# Fitting a minibinder to the helical face of OsmC

The surface covered by this binder was a mostly helical patch of osmotically inducible protein OsmC from Actinomycetes, where charged side chains, tyrosines and histidines lay beside a small nonpolar area.

Target sequence: MHQGGDRFDINVRGHVIRTDQPTSDGGEDTGPTPTELFIASLAGCVAFYARRYLDRHGLPTEGLAVEADFQMGSRPARVARIEVRLTIPAGVPAERREPLLAVASHCTVHNSLMVTPEISVAFAGNG

Starting binder, 84 residues: GLPLPEDLKKFPESYDKEGIRALKKALRRLLENTDDPEIRKIILYYEVKLDIILDALEEGIEPSEEQKKIIQEIFEFIKREYNN

Structure prediction before any mutation:
């Protein structure tokens, strides 16, 4: 739902997420951009799978963190590169690091980028 | 060697979460009882395969035919290592 300027409120299962633009791009900086939200969804998905891996193997989860950066490409304007970085909790054995990354990298958002979905953008129905 | 767990003597009759967890438990026991770096590396590799399959099952997605072949490979590996 448009909320004025570049602001939109997005309803997801009854949760509201705000998108906006930075002031340098004429927005009010009241929320992430749609592109930033796209990147954040990947970071969150990786974090979820990483935590679940740690829980399954009886490993510490306190201190697990994820950061993400991205770079734009052109022709067309798009996200061309995404880097996701995990901070591994203290006490996770070294031999677990590569398995953790492998499992977390097979998260659903990552998979959806590797095998692209069909996308349709249309007007809401007349009914 | 370690005695093969009773719940694995009849595997793989199904490729459900319970069966996958039984295989993971057996691999964990091997990992706890093996110091050979090459064997430990294989166990961890197989654990990753089973974790990916289990994650898909959490989403209601059954293993593919290729994944079923991997599950069989893991089961045969467990049988060999437990008999050693």
């Amino acid at each position: 739902m448009h909320q004025g300027g570049d602001r939109f409120d997005i309803n997801v299962r009854g949760h509201v997420i705000r998108t906006d633009q930075p002031t340098s791009d004429g927005g009010e900086d009241t929320g992430p951009t749609p592109t930033e939200l796209f990147i954040a969804s990947l970071a969150g998905c990786v974090a979820f799978y990483a935590r679940r891996y740690l829980d399954r193997h009886g490993l510490p989860t306190e201190g697990l963190a994820v950061e993400a950066d991205f770079q734009m490409g052109s022709r067309p304007a798009r996200v061309a590169r995404i880097e996701v970085r995990l901070t591994i909790p203290a006490g996770v054995p070294a031999e677990r690091r590569e398995p953790l990354l492998a499992v977390a990298s097979h998260c659903t958002v990552h998979n959806s980028l590797m095998v692209t979905p069909e996308i349709s953008v249309a007007f809401a129905g007349n009914g | 060697g370690l005695p093969l767990p009773e719940d694995l003597k009849k595997f793989p009759e199904s490729y459900d979460k319970e069966g996958i967890r039984a295989l993971k438990k057996a691999l964990r026991r091997l990992l706890e009882n093996t110091d050979d770096p090459e064997i430990r590396k294989i166990i961890l590799y197989y654990e990753v395969k089973l974790d990916i399959i289990l994650d898909a099952l959490e989403e209601g997605i059954e293993p593919s035919e290729e994944q079923k072949k991997i599950i069989q490979e893991i089961f045969e590996f467990i049988k060999r290592e437990y008999n050693n």

One stretch of the target contributed Tyr49, Arg52, Tyr53, Arg56 and His57, and another supplied Glu95, Arg96, Pro99, Ala102, Val103, His106 and Thr108. The binder met them mainly through its second helix. Each round tested substitutions on the running best, which changed only when a variant outranked it. All structures and binding outcomes were computed, with no experiments behind them.

## The middle of the second helix

In round 1, Asp51His was predicted to make binding much weaker. The binder's Asp51 had rested against target Tyr53 and Val103, formed a salt bridge with Arg56 and hydrogen-bonded to His57. The variant could not be placed reliably on the target, perhaps because histidine was bulkier and lacked the negative charge.

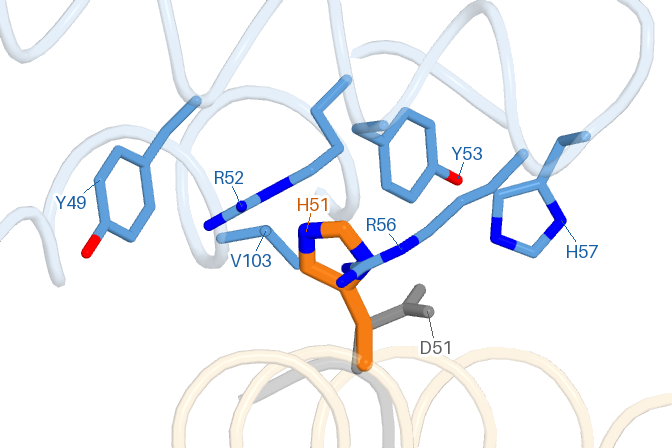
Asp51His overlaid on the earlier pose, with the old side chain gray, the new one orange and target residues, including Tyr53, Arg56, His57 and Val103, blue. In every panel, a dashed line is a polar contact in that particular model; a bond that most other predictions lack is treated as absent in the text.

Adding Ile52Ala in round 2 was expected to weaken binding greatly. Ile52 had leaned on His106 in a target loop, and with alanine no dependable binding arrangement emerged. A lone methyl group was probably too short to cover the histidine ring.

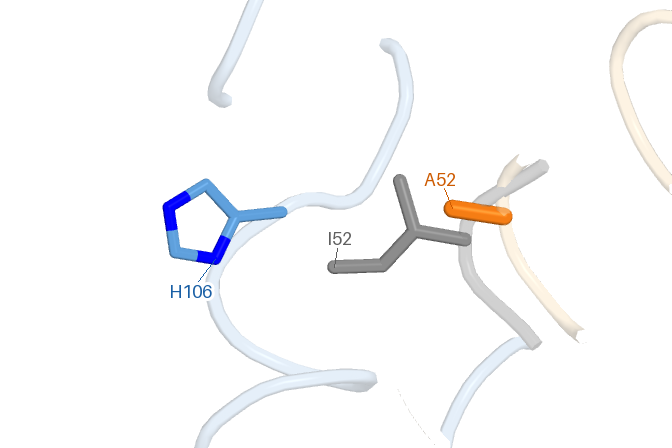
Ile52Ala beside target His106.

In round 3, Glu47Tyr with Leu54Asp likely made a far looser binder than the running best, as modelled. Glu47 had paired with target Arg96, and Leu54 had lain against target Arg56. The variant's placement was uncertain. Losing the salt bridge was a plausible cause, but neither substitution was tested alone.

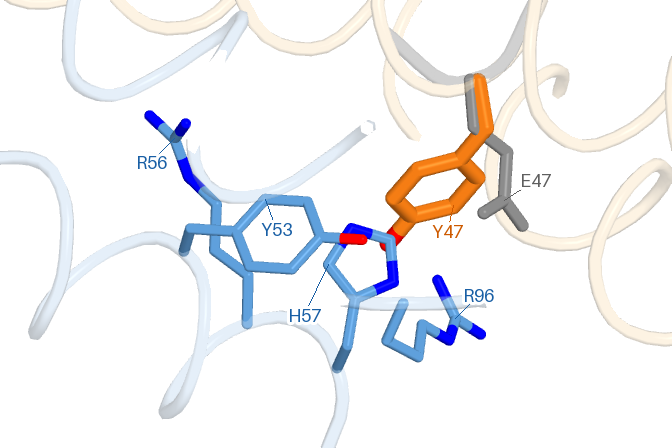
Glu47Tyr overlaid on the earlier pose, near target Tyr53, Arg56, His57 and Arg96.

## The edges of the patch and the first helix

The prediction for Glu59Leu, in round 4, left binding about the same. Glu59 had only grazed target Tyr49, and leucine brushed Tyr49 and Thr108, while binder Asp51 lost its packing against target Tyr53. A nonpolar side chain seemed to find little to bury here, and the starting design stayed in place.

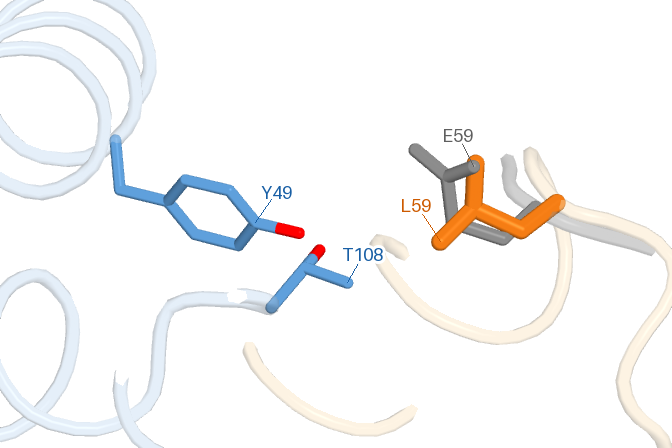
Glu59Leu with target Tyr49 and Thr108.

Introducing Arg28Gln in round 5 was expected to tighten binding, and the variant became the running best. Arg28, on the first helix, had hydrogen-bonded to the backbone of target Arg56, whereas glutamine made no lasting contact in this model. The contacts alone did not explain the gain, although removing a positive charge near the target's arginines may have helped.

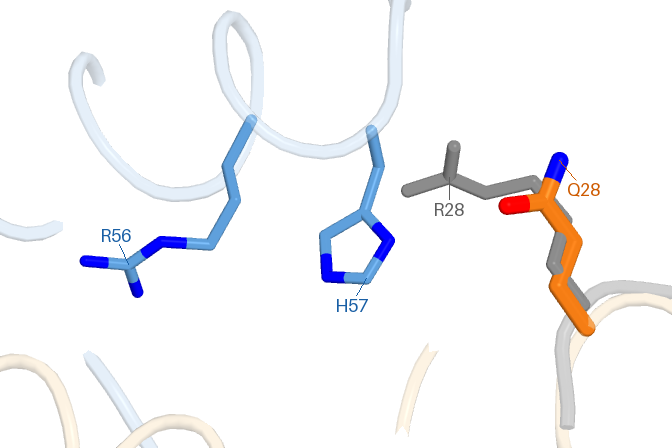
Arg28Gln near target Arg56 and His57.

Leu31Ile with Leu44Glu, in round 6, gave a much looser predicted binder than the running best. Leu31 had skimmed target Arg96, while Leu44 had sat against Glu95 and Pro99. No trustworthy complex was obtained. A carboxylate next to target Glu95 could have been repelled, though the change at binder position 31 may also have contributed.

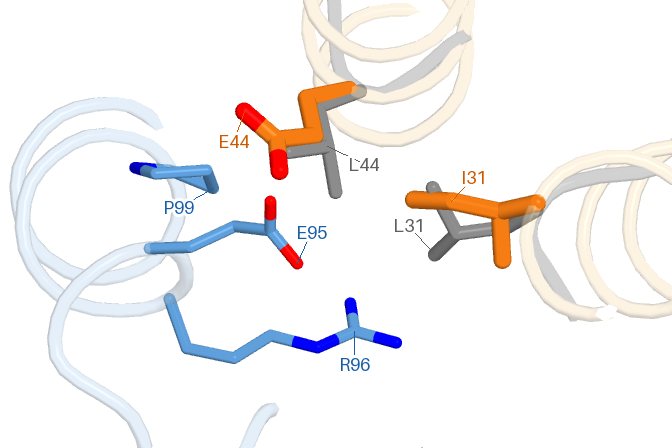
Leu44Glu and Leu31Ile overlaid on the earlier pose, with target Glu95, Arg96 and Pro99.

In round 7, Glu59His was computed to make binding weaker. In the running best, Glu59 lay against target Thr108, but histidine made only glancing contact with Thr108 and Tyr49. Among other shifts, binder Glu58 gained a salt bridge to target Arg56, Leu44 traded target Pro99 for Arg96, and Asp51 lost target Tyr53. The lost packing may have outweighed the gains.

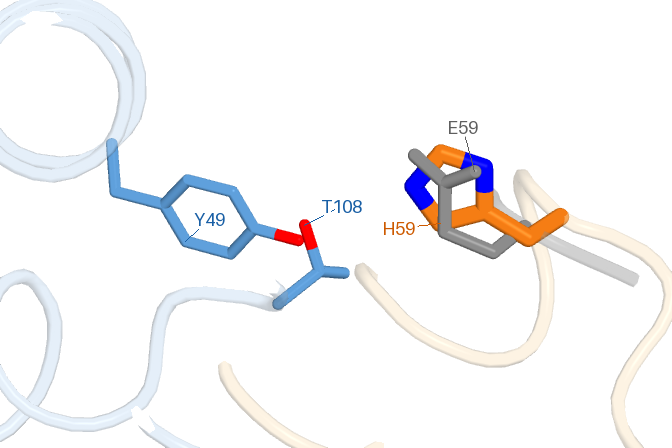
Glu59His beside target Tyr49 and Thr108.

## Facing the target's arginines and Glu95

Adding Leu44Ile and Asp51Val in round 8 was expected to weaken binding sharply. The complex became too uncertain to show what replaced Leu44's contacts with target Glu95 and Pro99, or Asp51's bonds to Arg56 and His57. Valine could not supply those polar bonds, and both new side chains branched near the backbone, which helices tend to disfavor. Either effect could have mattered.

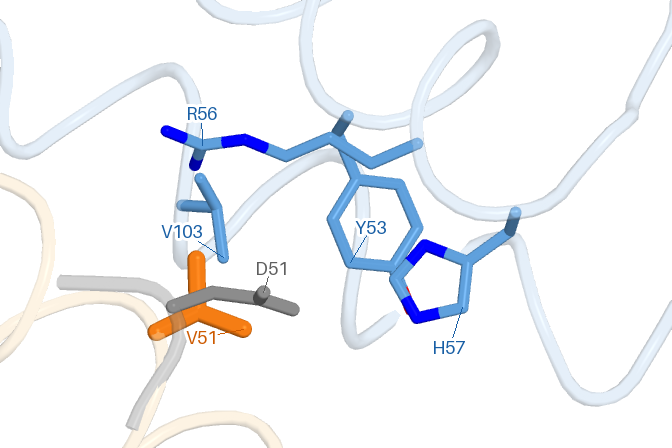
Asp51Val among target Tyr53, Arg56, His57 and Val103.

In round 9, Lys24Ile with Asp55Asn made a tighter predicted binder, and both were carried forward alongside Gln28. Lys24 had hydrogen-bonded to target His57 but also held a positive charge close to Arg56; isoleucine only brushed the two. Asp55 had touched target Tyr49 and formed salt bridges with Arg52 and Arg56, while asparagine held those arginines through hydrogen bonds.

Binder Gln28 also gained a hydrogen bond to target His57, Asp51 settled against that histidine, and Leu44 reached target Arg96. Relief of charge repulsion was a reasonable explanation, but the credit belonged to the pair.

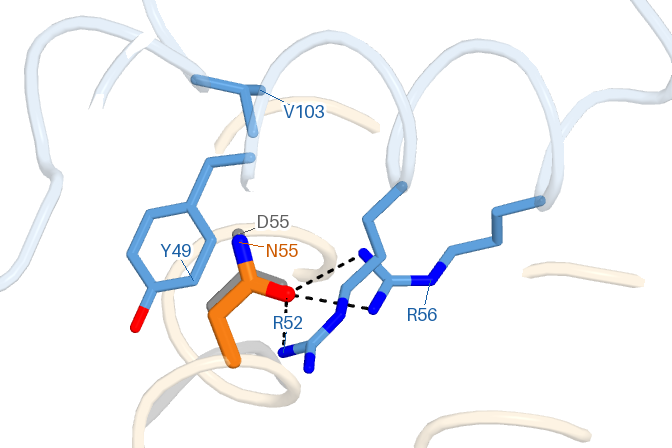
Asp55Asn with target Tyr49, Arg52, Arg56 and Val103.

The prediction for Leu31Asp with Arg40Asn, in round 10, was weaker binding. Aspartate, like leucine before it, scarcely reached target Arg96, and Asn40 gave up Arg40's salt bridge to target Glu95. Binder Leu44 slipped off target Pro99, although Ile52 gained contact with Val103. The pair appeared to sacrifice a charge pairing without creating another.

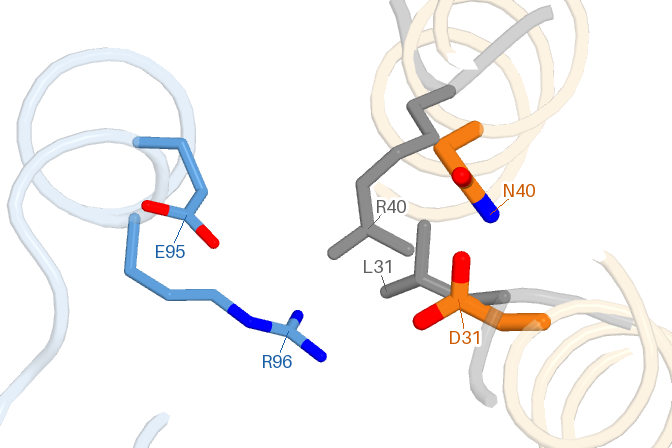
Leu31Asp and Arg40Asn near target Glu95 and Arg96.

Introducing Leu44Val and Asn55His in round 11 was expected to make binding far weaker. The shorter valine kept target Pro99 but lost Glu95 and Arg96. Histidine lay against target Tyr49 and Arg52 in place of asparagine's hydrogen bonds to Arg52 and Arg56. New contacts, including a hydrogen bond from binder Glu59 to target Thr108, apparently did not compensate.

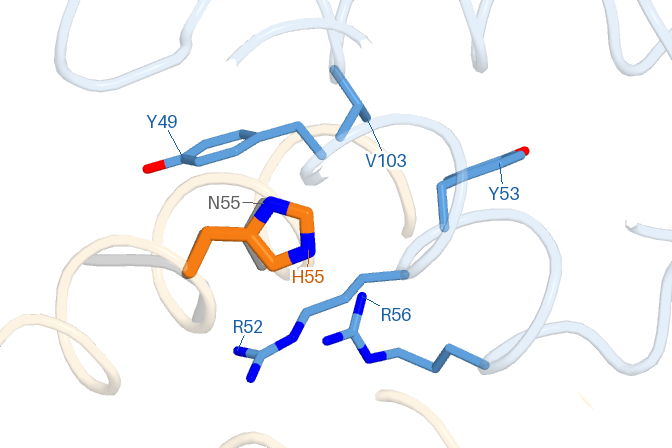
Asn55His among target Tyr49, Arg52, Tyr53, Arg56 and Val103.

Gln28His with Asp51Trp, in round 12, was modelled as a much looser binder than the running best. His28 hydrogen-bonded to target Arg96, whereas glutamine had by then engaged His57 and the Arg56 backbone. Tryptophan spread across target Arg52, Tyr53, Arg56, His57 and Val103 and kept the hydrogen bond to His57, but the salt bridge was gone. Binder Leu54 and Asn55 also lost their hold on target Arg56. Broader packing seemed a poor replacement for matched polar contacts, though the two substitutions were not separated.

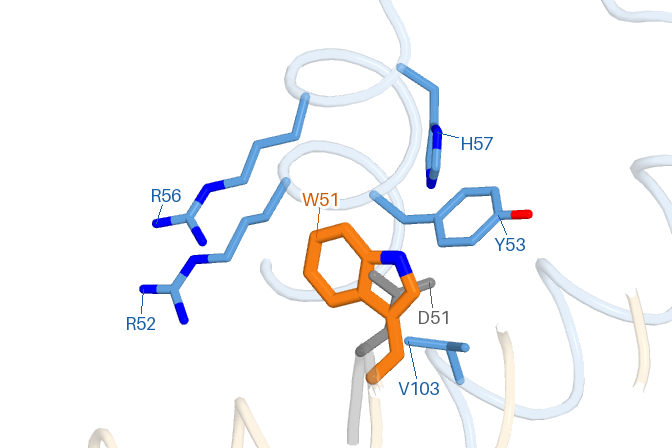
Asp51Trp with target Arg52, Tyr53, Arg56, His57 and Val103.

## The later turns of the second helix

In round 13, Leu54Glu was predicted to make little difference to binding. Glutamate kept leucine's packing against target Arg56 and added a salt bridge, while binder Ile24 and Glu58 settled against target Arg56 and Arg52, respectively. The cost of stripping water from the charges may have offset the new pairing. Leu54 was retained.

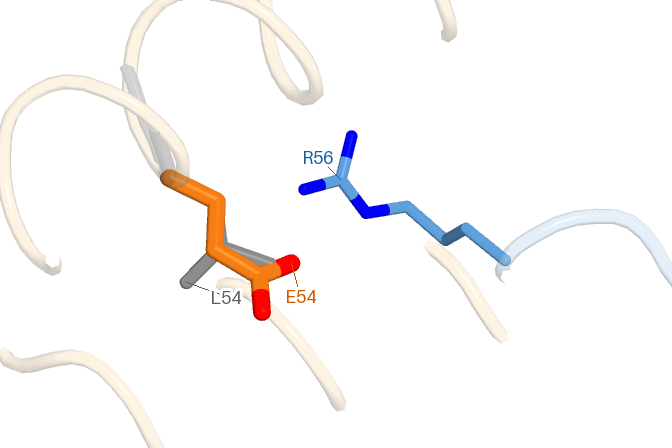
Leu54Glu beside target Arg56.

Adding Leu54Thr in round 14 was expected to leave binding essentially unchanged. Threonine rested on target Arg56 as leucine had, suggesting that this contact did not require a large nonpolar side chain. The running best stayed as it was.

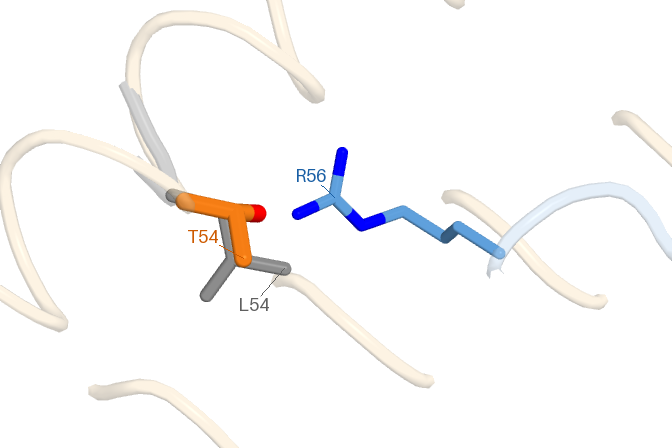
Leu54Thr beside target Arg56.

In round 15, Glu58Asn with Glu59Lys yielded a far looser binder in the prediction. In the running best, Glu58 formed salt bridges with target Arg52 and Arg56, and Glu59 hydrogen-bonded to Tyr49. The variant had no reliable position on the target. Removing both acids and adding a positive charge probably suited this arginine-rich surface poorly.

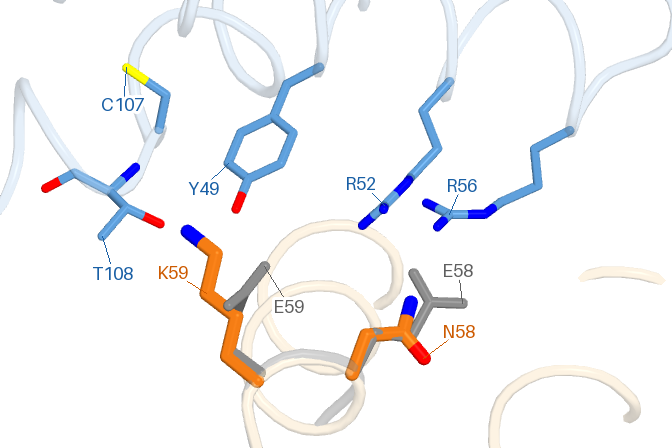
Glu58Asn and Glu59Lys overlaid on the earlier pose, near target Tyr49, Arg52, Arg56 and Thr108.

Asn55Gln, in round 16, was computed to weaken binding. Glutamine lay against target Tyr49 without asparagine's hydrogen bonds to Arg52 and Arg56. Binder Gln28 also lost its bond to target His57, while Asp51 gained packing against Arg56. Since both side chains carried the same amide, the extra methylene likely put that group out of register.

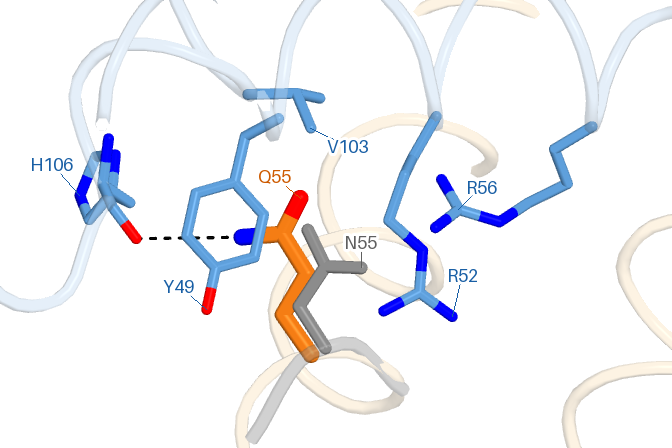
Asn55Gln with target Tyr49, Arg52, Arg56, Val103 and His106.

## Around target Arg96

Adding Ile24Ser and Leu44Asp in round 17 was expected to make binding much weaker. Neither new residue held a steady contact, so Ile24's light touch on target Arg56 and His57 vanished along with Leu44's packing against Glu95, Arg96 and Pro99. Other losses included the salt bridge from binder Arg40 to target Glu95. A short acid plausibly fitted badly beside Glu95, although serine's share was unknown.

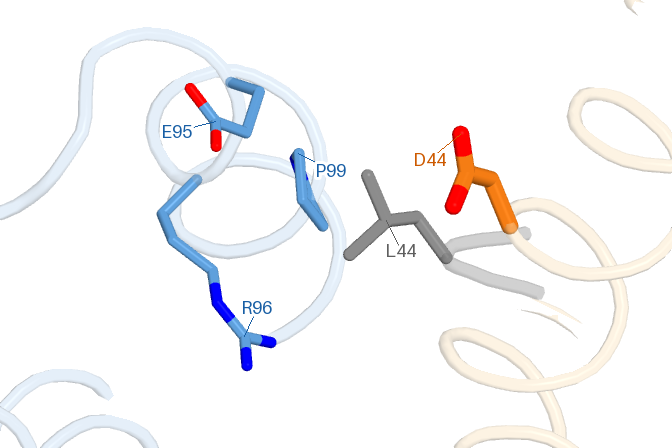
Leu44Asp near target Glu95, Arg96 and Pro99.

In round 18, Glu47Arg with Glu59Leu made a far looser predicted binder than the running best. Glu47 had touched target His57 and paired with Arg96, while Glu59 had bonded to Tyr49. No convincing complex emerged. Glu59Leu alone had been neutral in round 4, albeit on an earlier design, so suspicion fell mainly on the charge reversal opposite target Arg96.

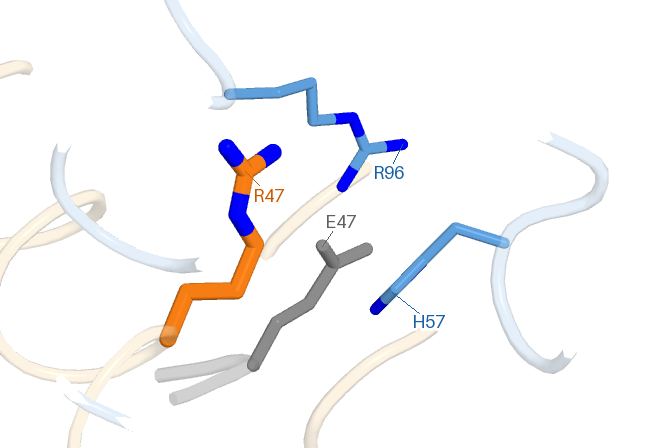
Glu47Arg with target His57 and Arg96.

## The interface as a whole

The best design overall came from round 9 and carried Lys24Ile, Arg28Gln and Asp55Asn. Its predicted binding was far better than that of the starting design, and its interface was modelled with confidence.

Final binder: GLPLPEDLKKFPESYDKEGIRALIKALQRLLENTDDPEIRKIILYYEVKLDIILNALEEGIEPSEEQKKIIQEIFEFIKREYNN

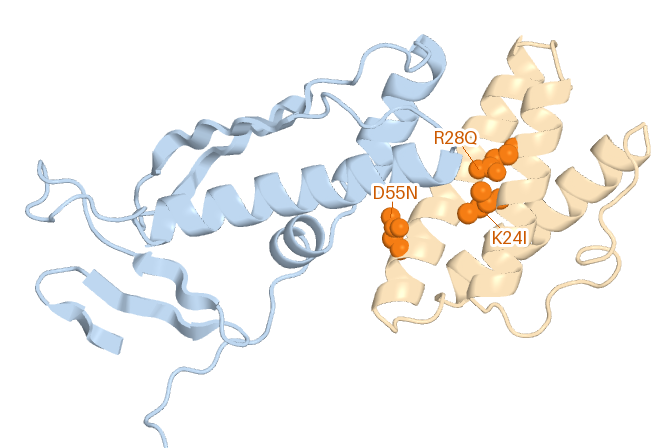
The final complex, with the target pale blue, the binder pale orange and the side chains changed by Lys24Ile, Arg28Gln and Asp55Asn as orange spheres.

The predictions favored a second helix that matched the target's charges: Asp51 at target Arg56 and His57, Glu47 at Arg96, Glu58 at Arg52 and Arg56, and Arg40 at Glu95. Of these binder residues, only Asp51 was tested alone. Binder position 55 did best with a short hydrogen-bonding side chain, asparagine outranking glutamine. Nonpolar contact came from Ile52 on target His106, from Leu44 around Pro99, and from Val48, which was never varied, on Pro99, Ala102 and Val103.

On the binder's first helix, the predictions favored uncharged residues at position 28 and, as part of a pair, at position 24. Position 54 accepted leucine, glutamate or threonine, and position 59 tolerated leucine but lost ground with histidine. The changes to avoid were adding positive charge near the target's arginines, replacing Asp51 with a bulky or nonpolar residue, and trimming Ile52. Replacing Leu44 also looked risky, although it was only ever changed alongside another residue.